The target is the DUF2555 domain-containing protein from Prochlorococcus.

Target sequence: MKFISENQISAELVNSFDEEMTIELAKRLEEDNYNTPFDGLKDWHLLRALAINRPELTTNYIHLLDQEPFDEN

Starting minibinder sequence: SNGSGNEESEKEIEKRAVKIMRKYVPKLERIAKLKKNGGDEKEIEKKIEEVADLVKKRLPDISREKIKETAEKYVDFLA

This is the structural model for those sequences.
């Protein structure tokens, strides 16, 4: 059975989000006052997952995701 | 507070590297999946080195060793 760890963002977590939770998430990302870089990365990946699966929640917070053109080369 | 000490400077370096690595999330996710599925350790290291090379181009002031170390942490974070 596949194990959902605290490092992985589940569909269950994404579907549980509401507007208030999204505001708090965006506030933490905007303040960028995390104890470790990876604590911020967890929130960043959560916002990214919300933008993909729950775009109605994230319309005003897209600027917090890096929107640079993909540069794989 | 300003991150001018050795410990604070390392956290700021890691933060800079992570922000660049977010551009390569699809590659990092594939590596994390390979690692989670018990993939060959030498193949995993080679793929991490490839990402580190891409990141190094954007962060010439940060040692390649530190970039590789940070990429390994990111892969573990995703796995």
């Amino acid at each position: 059975m596949k194990f959902i760890s605290e490092n992985q963002i589940s569909a269950e977590l994404v579907n549980s989000f509401d507007e208030e939770m999204t505001i708090e998430l965006a506030k933490r990302l905007e303040e960028d006052n995390y104890n470790t870089p990876f604590d911020g990365l967890k929130d960043w990946h959560l916002l990214r997952a919300l933008a993909i699966n729950r775009p109605e929640l994230t319309t005003n917070y897209i600027h917090l995701l890096d929107q640079e053109p993909f540069d794989e080369n | 507070s300003n991150g001018s000490g050795n410990e604070e400077s390392e956290k700021e370096i890691e933060k800079r590297a992570v922000k660049i690595m977010r551009k390569y999330v699809p590659k990092l996710e594939r590596i994390a999946k390979l690692k989670k599925n018990g993939g060959d350790e030498k193949e995993i290291e080679k793929k991490i080195e490839e990402v580190a090379d891409l990141v190094k181009k954007r962060l010439p002031d940060i040692s390649r060793e530190k970039i590789k170390e940070t990429a390994e942490k990111y892969v573990d974070f995703l796995a």

Every structure and outcome here is a prediction, and none rests on a binding measurement.

## Variant 1: E29M and Y74F

With E29M in helix 1 and Y74F in helix 3, the design ranks lower than its parent, the starting sequence. In the parent, Glu29 forms a salt bridge with target Arg48, while Tyr74 lies against target Phe38 and Leu41 and hydrogen-bonds to His45. The changes remove both polar groups, and either loss could matter, but the variant cannot be placed reliably on the target. Both are dropped.

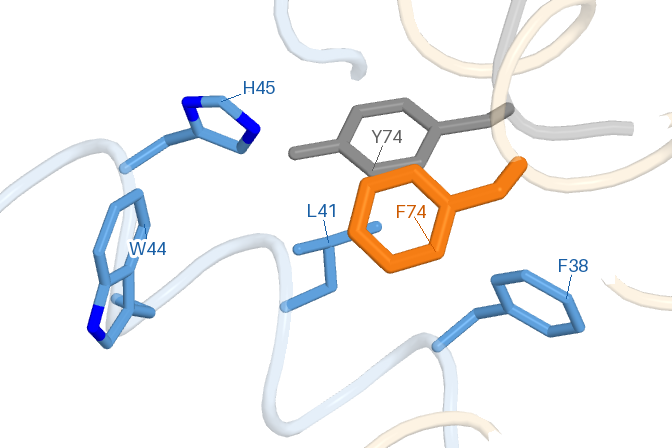
Y74F, with the old side chain gray, the new one orange, and target Phe38, Leu41, Trp44 and His45 blue. In every panel, a dashed line is a polar contact in that particular model; some don't hold up in repeat predictions, and the text doesn't count them.

## Variant 2: E14N and F77Y

E14N and F77Y together leave the ranking about level. Glu14 in helix 1 only grazes the target, whereas Asn14 hydrogen-bonds to the backbone of target Tyr34 and Asn35. In helix 3, Tyr77 keeps target Phe38 and Lys42 but trades Leu41 for His45. The binder also shifts, separating its Lys15 from target Asp32 and its Val18 from target Phe38 and Leu41. Gains and losses may cancel, and the parent stays.

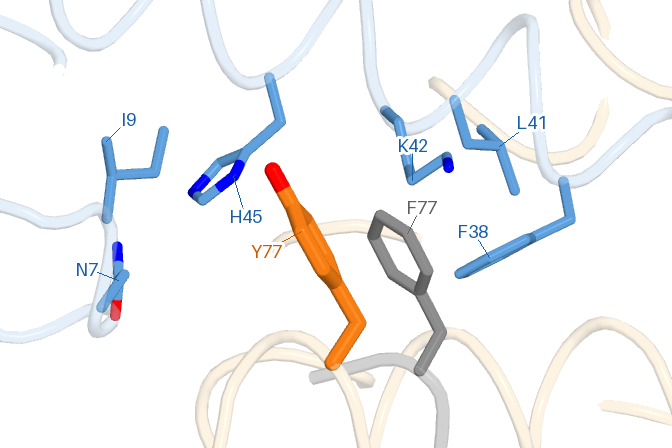
F77Y beside target Phe38, Leu41, Lys42 and His45.

## Variant 3: E14R and F77Y

Predicted binding is weaker with E14R and F77Y, and the pair is discarded. Only binder position 14 differs from variant 2, so arginine fares worse than asparagine in this background. Its length or charge may fit poorly near target Pro37 and Phe38, though the pose is too uncertain to tell.

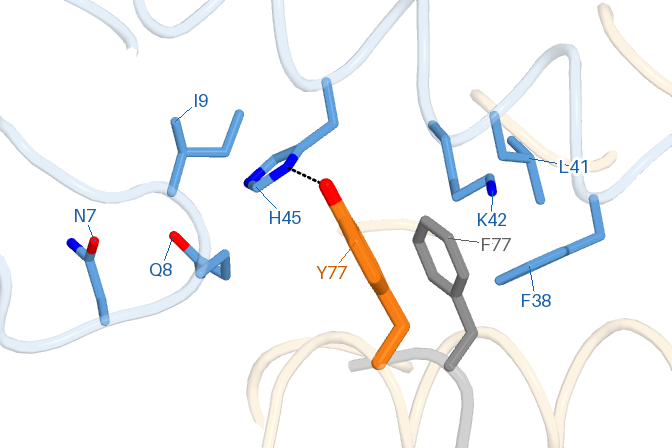
F77Y with target residues including Asn7, Phe38 and His45.

## Variant 4: E14Q and K36E

The helix 1 changes E14Q and K36E rank lower and are not kept. In the parent, Glu14 brushes target Pro37 and Phe38, and Lys36 scarcely reaches target Lys2. These marginal contacts do not explain the decline, and the variant has no dependable pose.

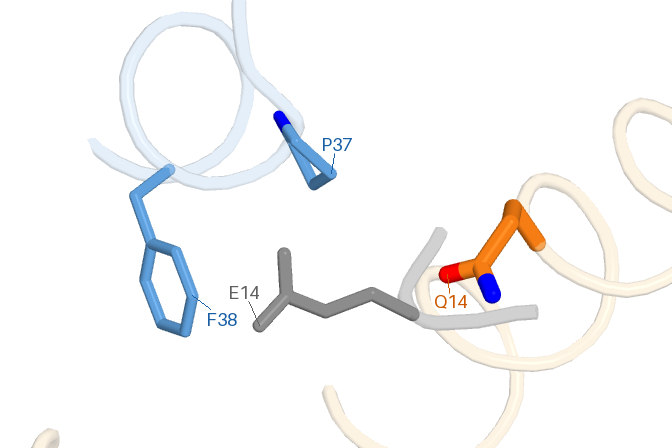
E14Q, laid onto the parent's pose, near target Pro37 and Phe38.

## Variant 5: K23Q and K73M

The modelled interface deteriorates under K23Q and K73M. The parent's Lys23, in helix 1, skims target Glu68, and its Lys73, in helix 3, rests on target Phe38. Removing two positive charges might reduce attraction to this acidic target, but no trustworthy pose supports that guess. The parent is retained.

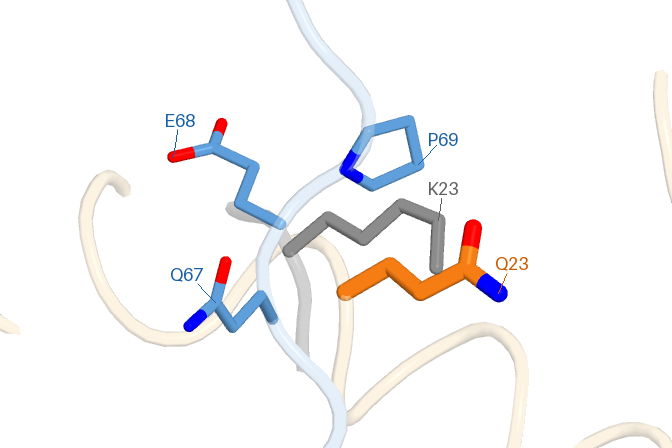
K23Q near target Gln67, Glu68 and Pro69.

## Variant 6: Y24N and Y74S

Combining Y24N with Y74S makes predicted binding far weaker, and both are rejected. Binder Tyr24 has no consistent target partner, while serine at 74 gives up the ring against target Phe38 and Leu41 and is probably too short to reach His45. The new pose is unresolved. Together with variant 1, this casts suspicion on losing Tyr74, although neither variant isolates it.

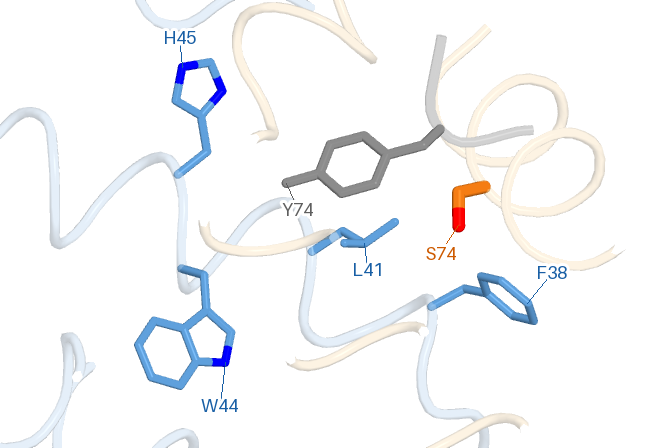
Y74S facing target Phe38, Leu41, Trp44 and His45.

## Variant 7: K73R

K73R makes little difference to the ranking. Arginine leans on target Phe38 as lysine does, consistent with one long, positive side chain standing in for another. Binder Val25 gains contact with target Arg48, while binder Tyr74 loses target Phe38. The parent keeps Lys73.

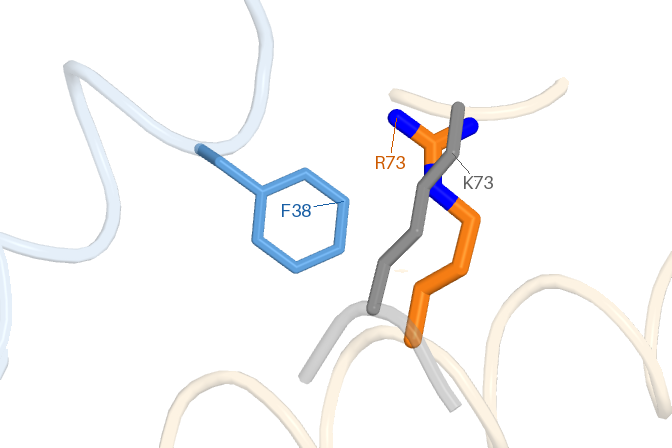
K73R next to target Phe38.

## Variant 8: E29K and T70I

Predicted binding holds steady with E29K and T70I. Lys29 replaces the salt bridge to target Arg48 with a nearby like charge, and Ile70 in helix 3, like threonine, hardly meets target Phe38. The bridge may be worth little, or a new contact between binder Lys23 and target Phe70 may compensate. Neither change is adopted.

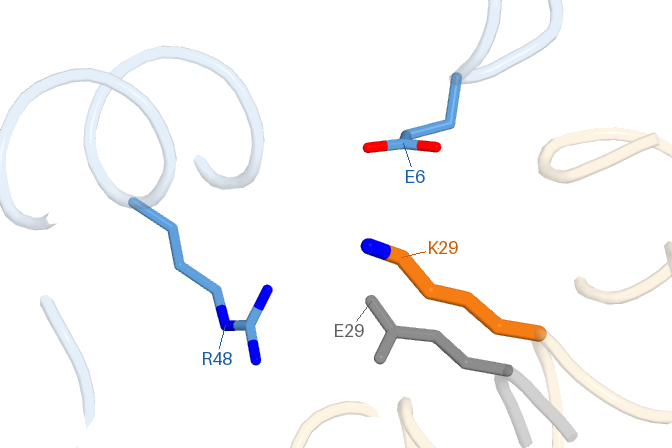
E29K with target Glu6 and Arg48.

## Variant 9: K11Y and K27R

With K11Y and K27R, both in helix 1, the modelled interface improves greatly. The old lysines make only glancing contacts. Tyr11 lies against target Thr36 and Pro37 and hydrogen-bonds to the backbone of Tyr34, while Arg27 forms a salt bridge with target Asp71. Binder Lys23 also gains a salt bridge to target Asp66 and a backbone hydrogen bond with Phe70.

An aromatic ring suits a proline surface, and arginine complements the target's acidic tail, so the helix is plausibly now secured at two separate sites. Their shares of the gain are unknown. This variant becomes the parent.

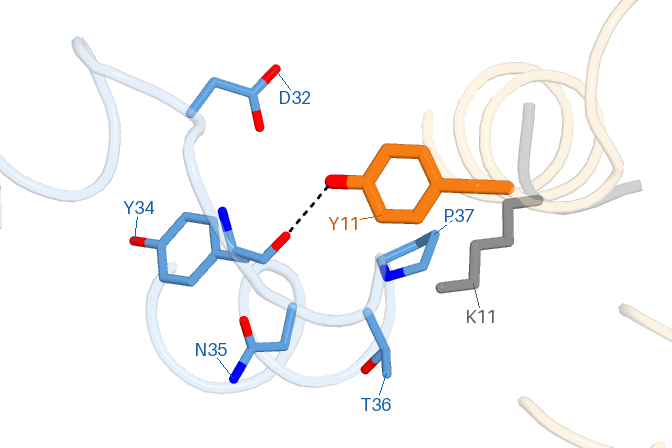
K11Y beside target Asp32, Tyr34, Asn35, Thr36 and Pro37.

## Variant 10: F77L

F77L ranks alongside the new parent. Leucine still covers target Phe38, Leu41 and Lys42, loses His45, and hydrogen-bonds through its backbone to target Asn7. Binder Lys19 and Tyr74 lose contact with target Asp32 and Phe38, respectively. The ring at 77 appears dispensable, but the change is not carried forward.

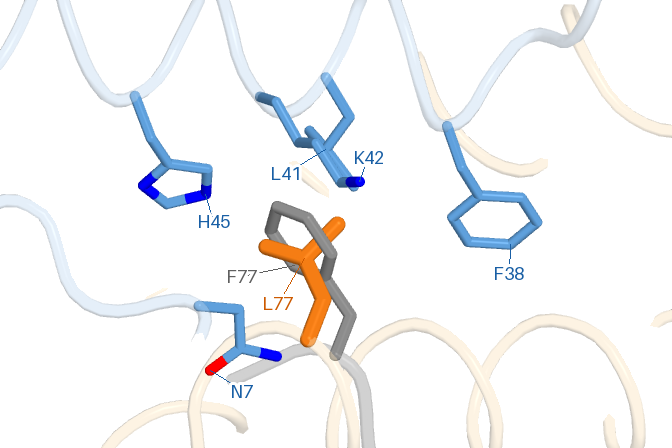
F77L among target Asn7, Phe38, Leu41, Lys42 and His45.

## Variant 11: V18L

Predicted binding is stronger with V18L. Valine at this helix 1 position touches target Phe38 and Leu41, and the longer leucine reaches Pro37 too. Fuller coverage of this hydrophobic patch seems to outweigh losses elsewhere, including the binder's Lys19 salt bridge and Lys23 backbone hydrogen bond. Leu18 joins the parent.

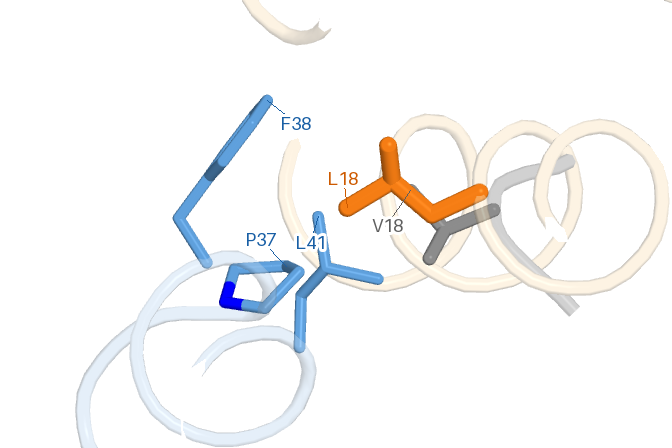
V18L against target Pro37, Phe38 and Leu41.

## Variant 12: P26L and A79Q

The design carrying P26L and A79Q ranks higher and becomes the parent. Direct contacts explain little: Leu26 just grazes target Arg48 and Asp71, where proline has no steady partner, and terminal Gln79 brushes target Asn7 as alanine does. Binder Lys19 regains its bridge to target Asp32, while binder Val25 loses target His45. Replacing a proline inside helix 1 may steady that helix, but neither change is tested alone.

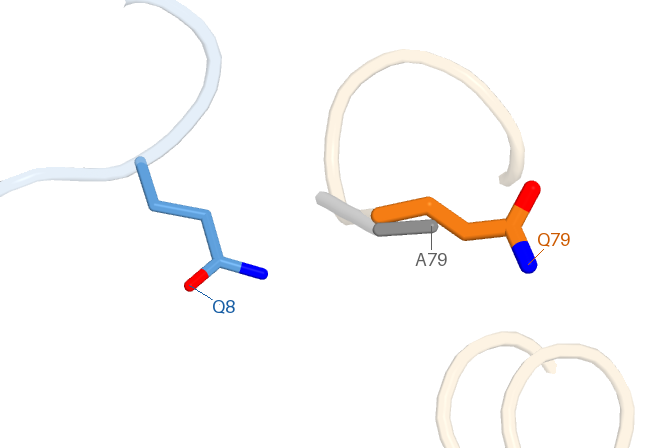
A79Q near target Gln8.

## Variant 13: K15E and Y24H

K15E and Y24H leave predicted binding essentially unchanged. Glu15 keeps contact with target Pro37 but puts a negative charge beside Asp32, formerly a salt-bridge partner. His24 sits on target Phe70 as tyrosine does. The tolerated reversal suggests that this helix 1 bridge contributes little. The parent stands.

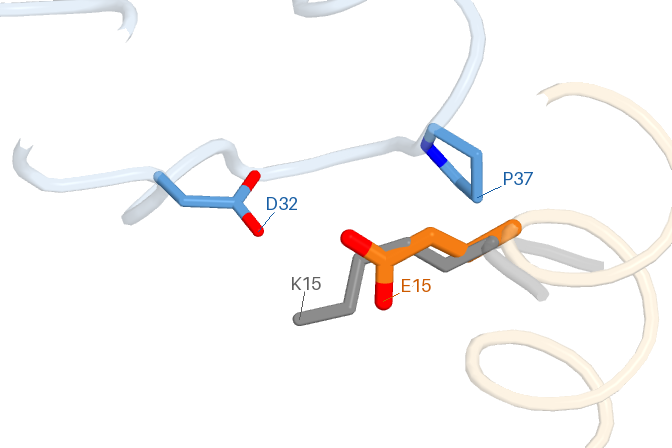
K15E beside target Asp32 and Pro37.

## Variant 14: K23F and F77D

The ranking hardly moves with K23F and F77D. Phe23 lies against target Asp66 and Pro69 without lysine's salt bridge or backbone hydrogen bond, and Asp77 retains only target Phe38. Binder Leu78 picks up target His45, which may partly compensate, but the contacts do not fully explain such tolerance. Both changes are set aside.

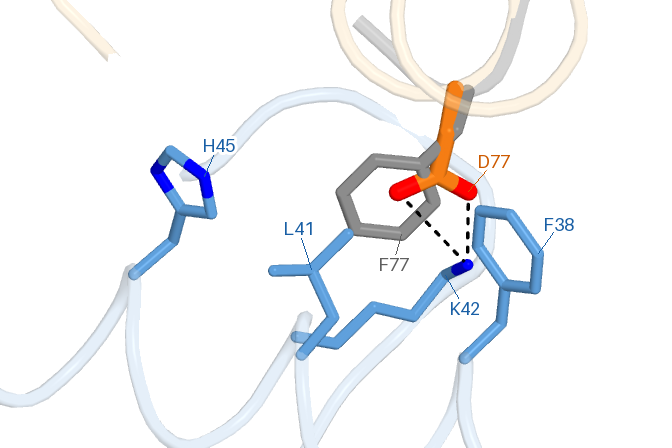
F77D with target Phe38, Leu41, Lys42 and His45.

## Variant 15: K23R

K23R ranks on a par with the parent. Arginine preserves the packing against target Asp66 and Phe70 and the backbone bond to Phe70, exchanging the Asp66 salt bridge for a hydrogen bond to the backbone of target Glu68. This looks like an even trade, and Lys23 stays.

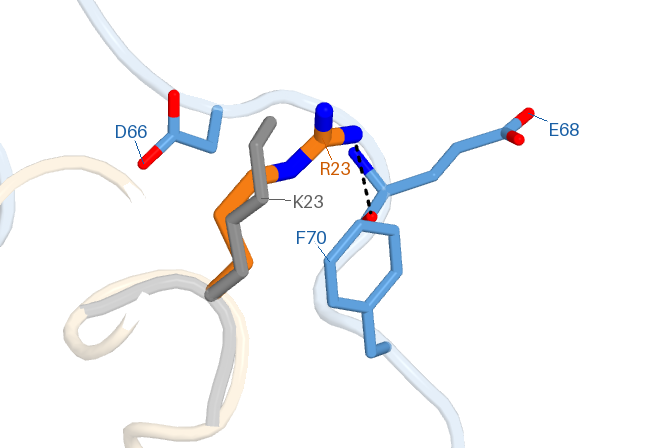
K23R alongside target Asp66, Glu68 and Phe70.

## Variant 16: E14V

With E14V, predicted binding is much the same. The parent's Glu14 rests against target Pro37 and Phe38, while the shorter valine reaches only Pro37. The acidic group appears unnecessary here, and the change is not kept.

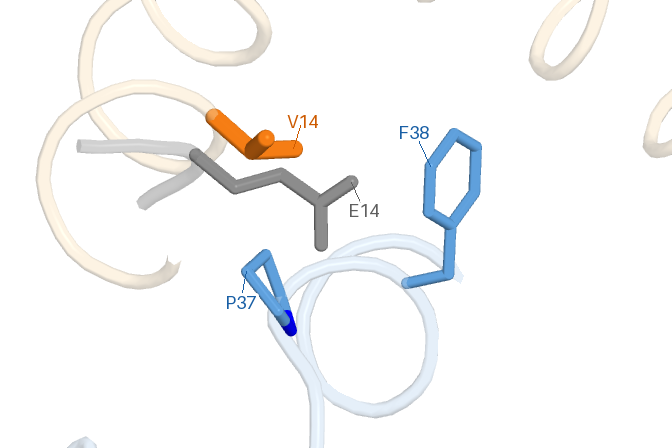
E14V next to target Pro37 and Phe38.

## The resulting design

The best design is variant 12, which carries K11Y, V18L, P26L, K27R and A79Q. It ranks far higher than the start, and its interface is predicted with confidence.

Final sequence: SNGSGNEESEYEIEKRALKIMRKYVLRLERIAKLKKNGGDEKEIEKKIEEVADLVKKRLPDISREKIKETAEKYVDFLQ

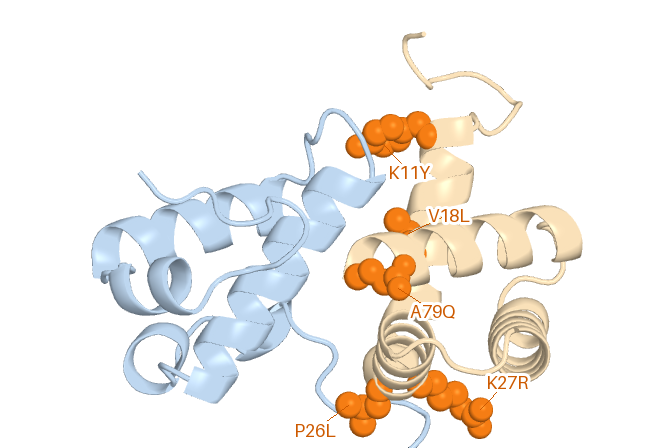
The whole final complex, with the target pale blue, the binder pale orange and side chains that differ from the start as orange spheres.

## What this target wants

The predictions favor hydrophobic coverage of target Pro37, Phe38 and Leu41, with leucine at binder position 18 the only gain traced to a single change. Binder Tyr74 adds packing and a hydrogen bond to target His45, while binder Arg22 and Val25, never varied, cover target Trp44.

Around this core, the models favor two changes tested together: tyrosine at 11 against the target's Tyr34 to Pro37 stretch, and arginine at 27 facing target Asp71. Binder Lys23 and Arg30 engage the same acidic tail. Leucine in place of proline at 26, paired with glutamine at 79, is also favored.

Binder position 77 accepts varied side chains, and the salt bridges at 15, 23 and 29 each appear expendable. The changes to avoid, on evidence from paired changes, are replacing Tyr74, introducing Arg14 alongside Tyr77, and the combinations E14Q with K36E and K23Q with K73M.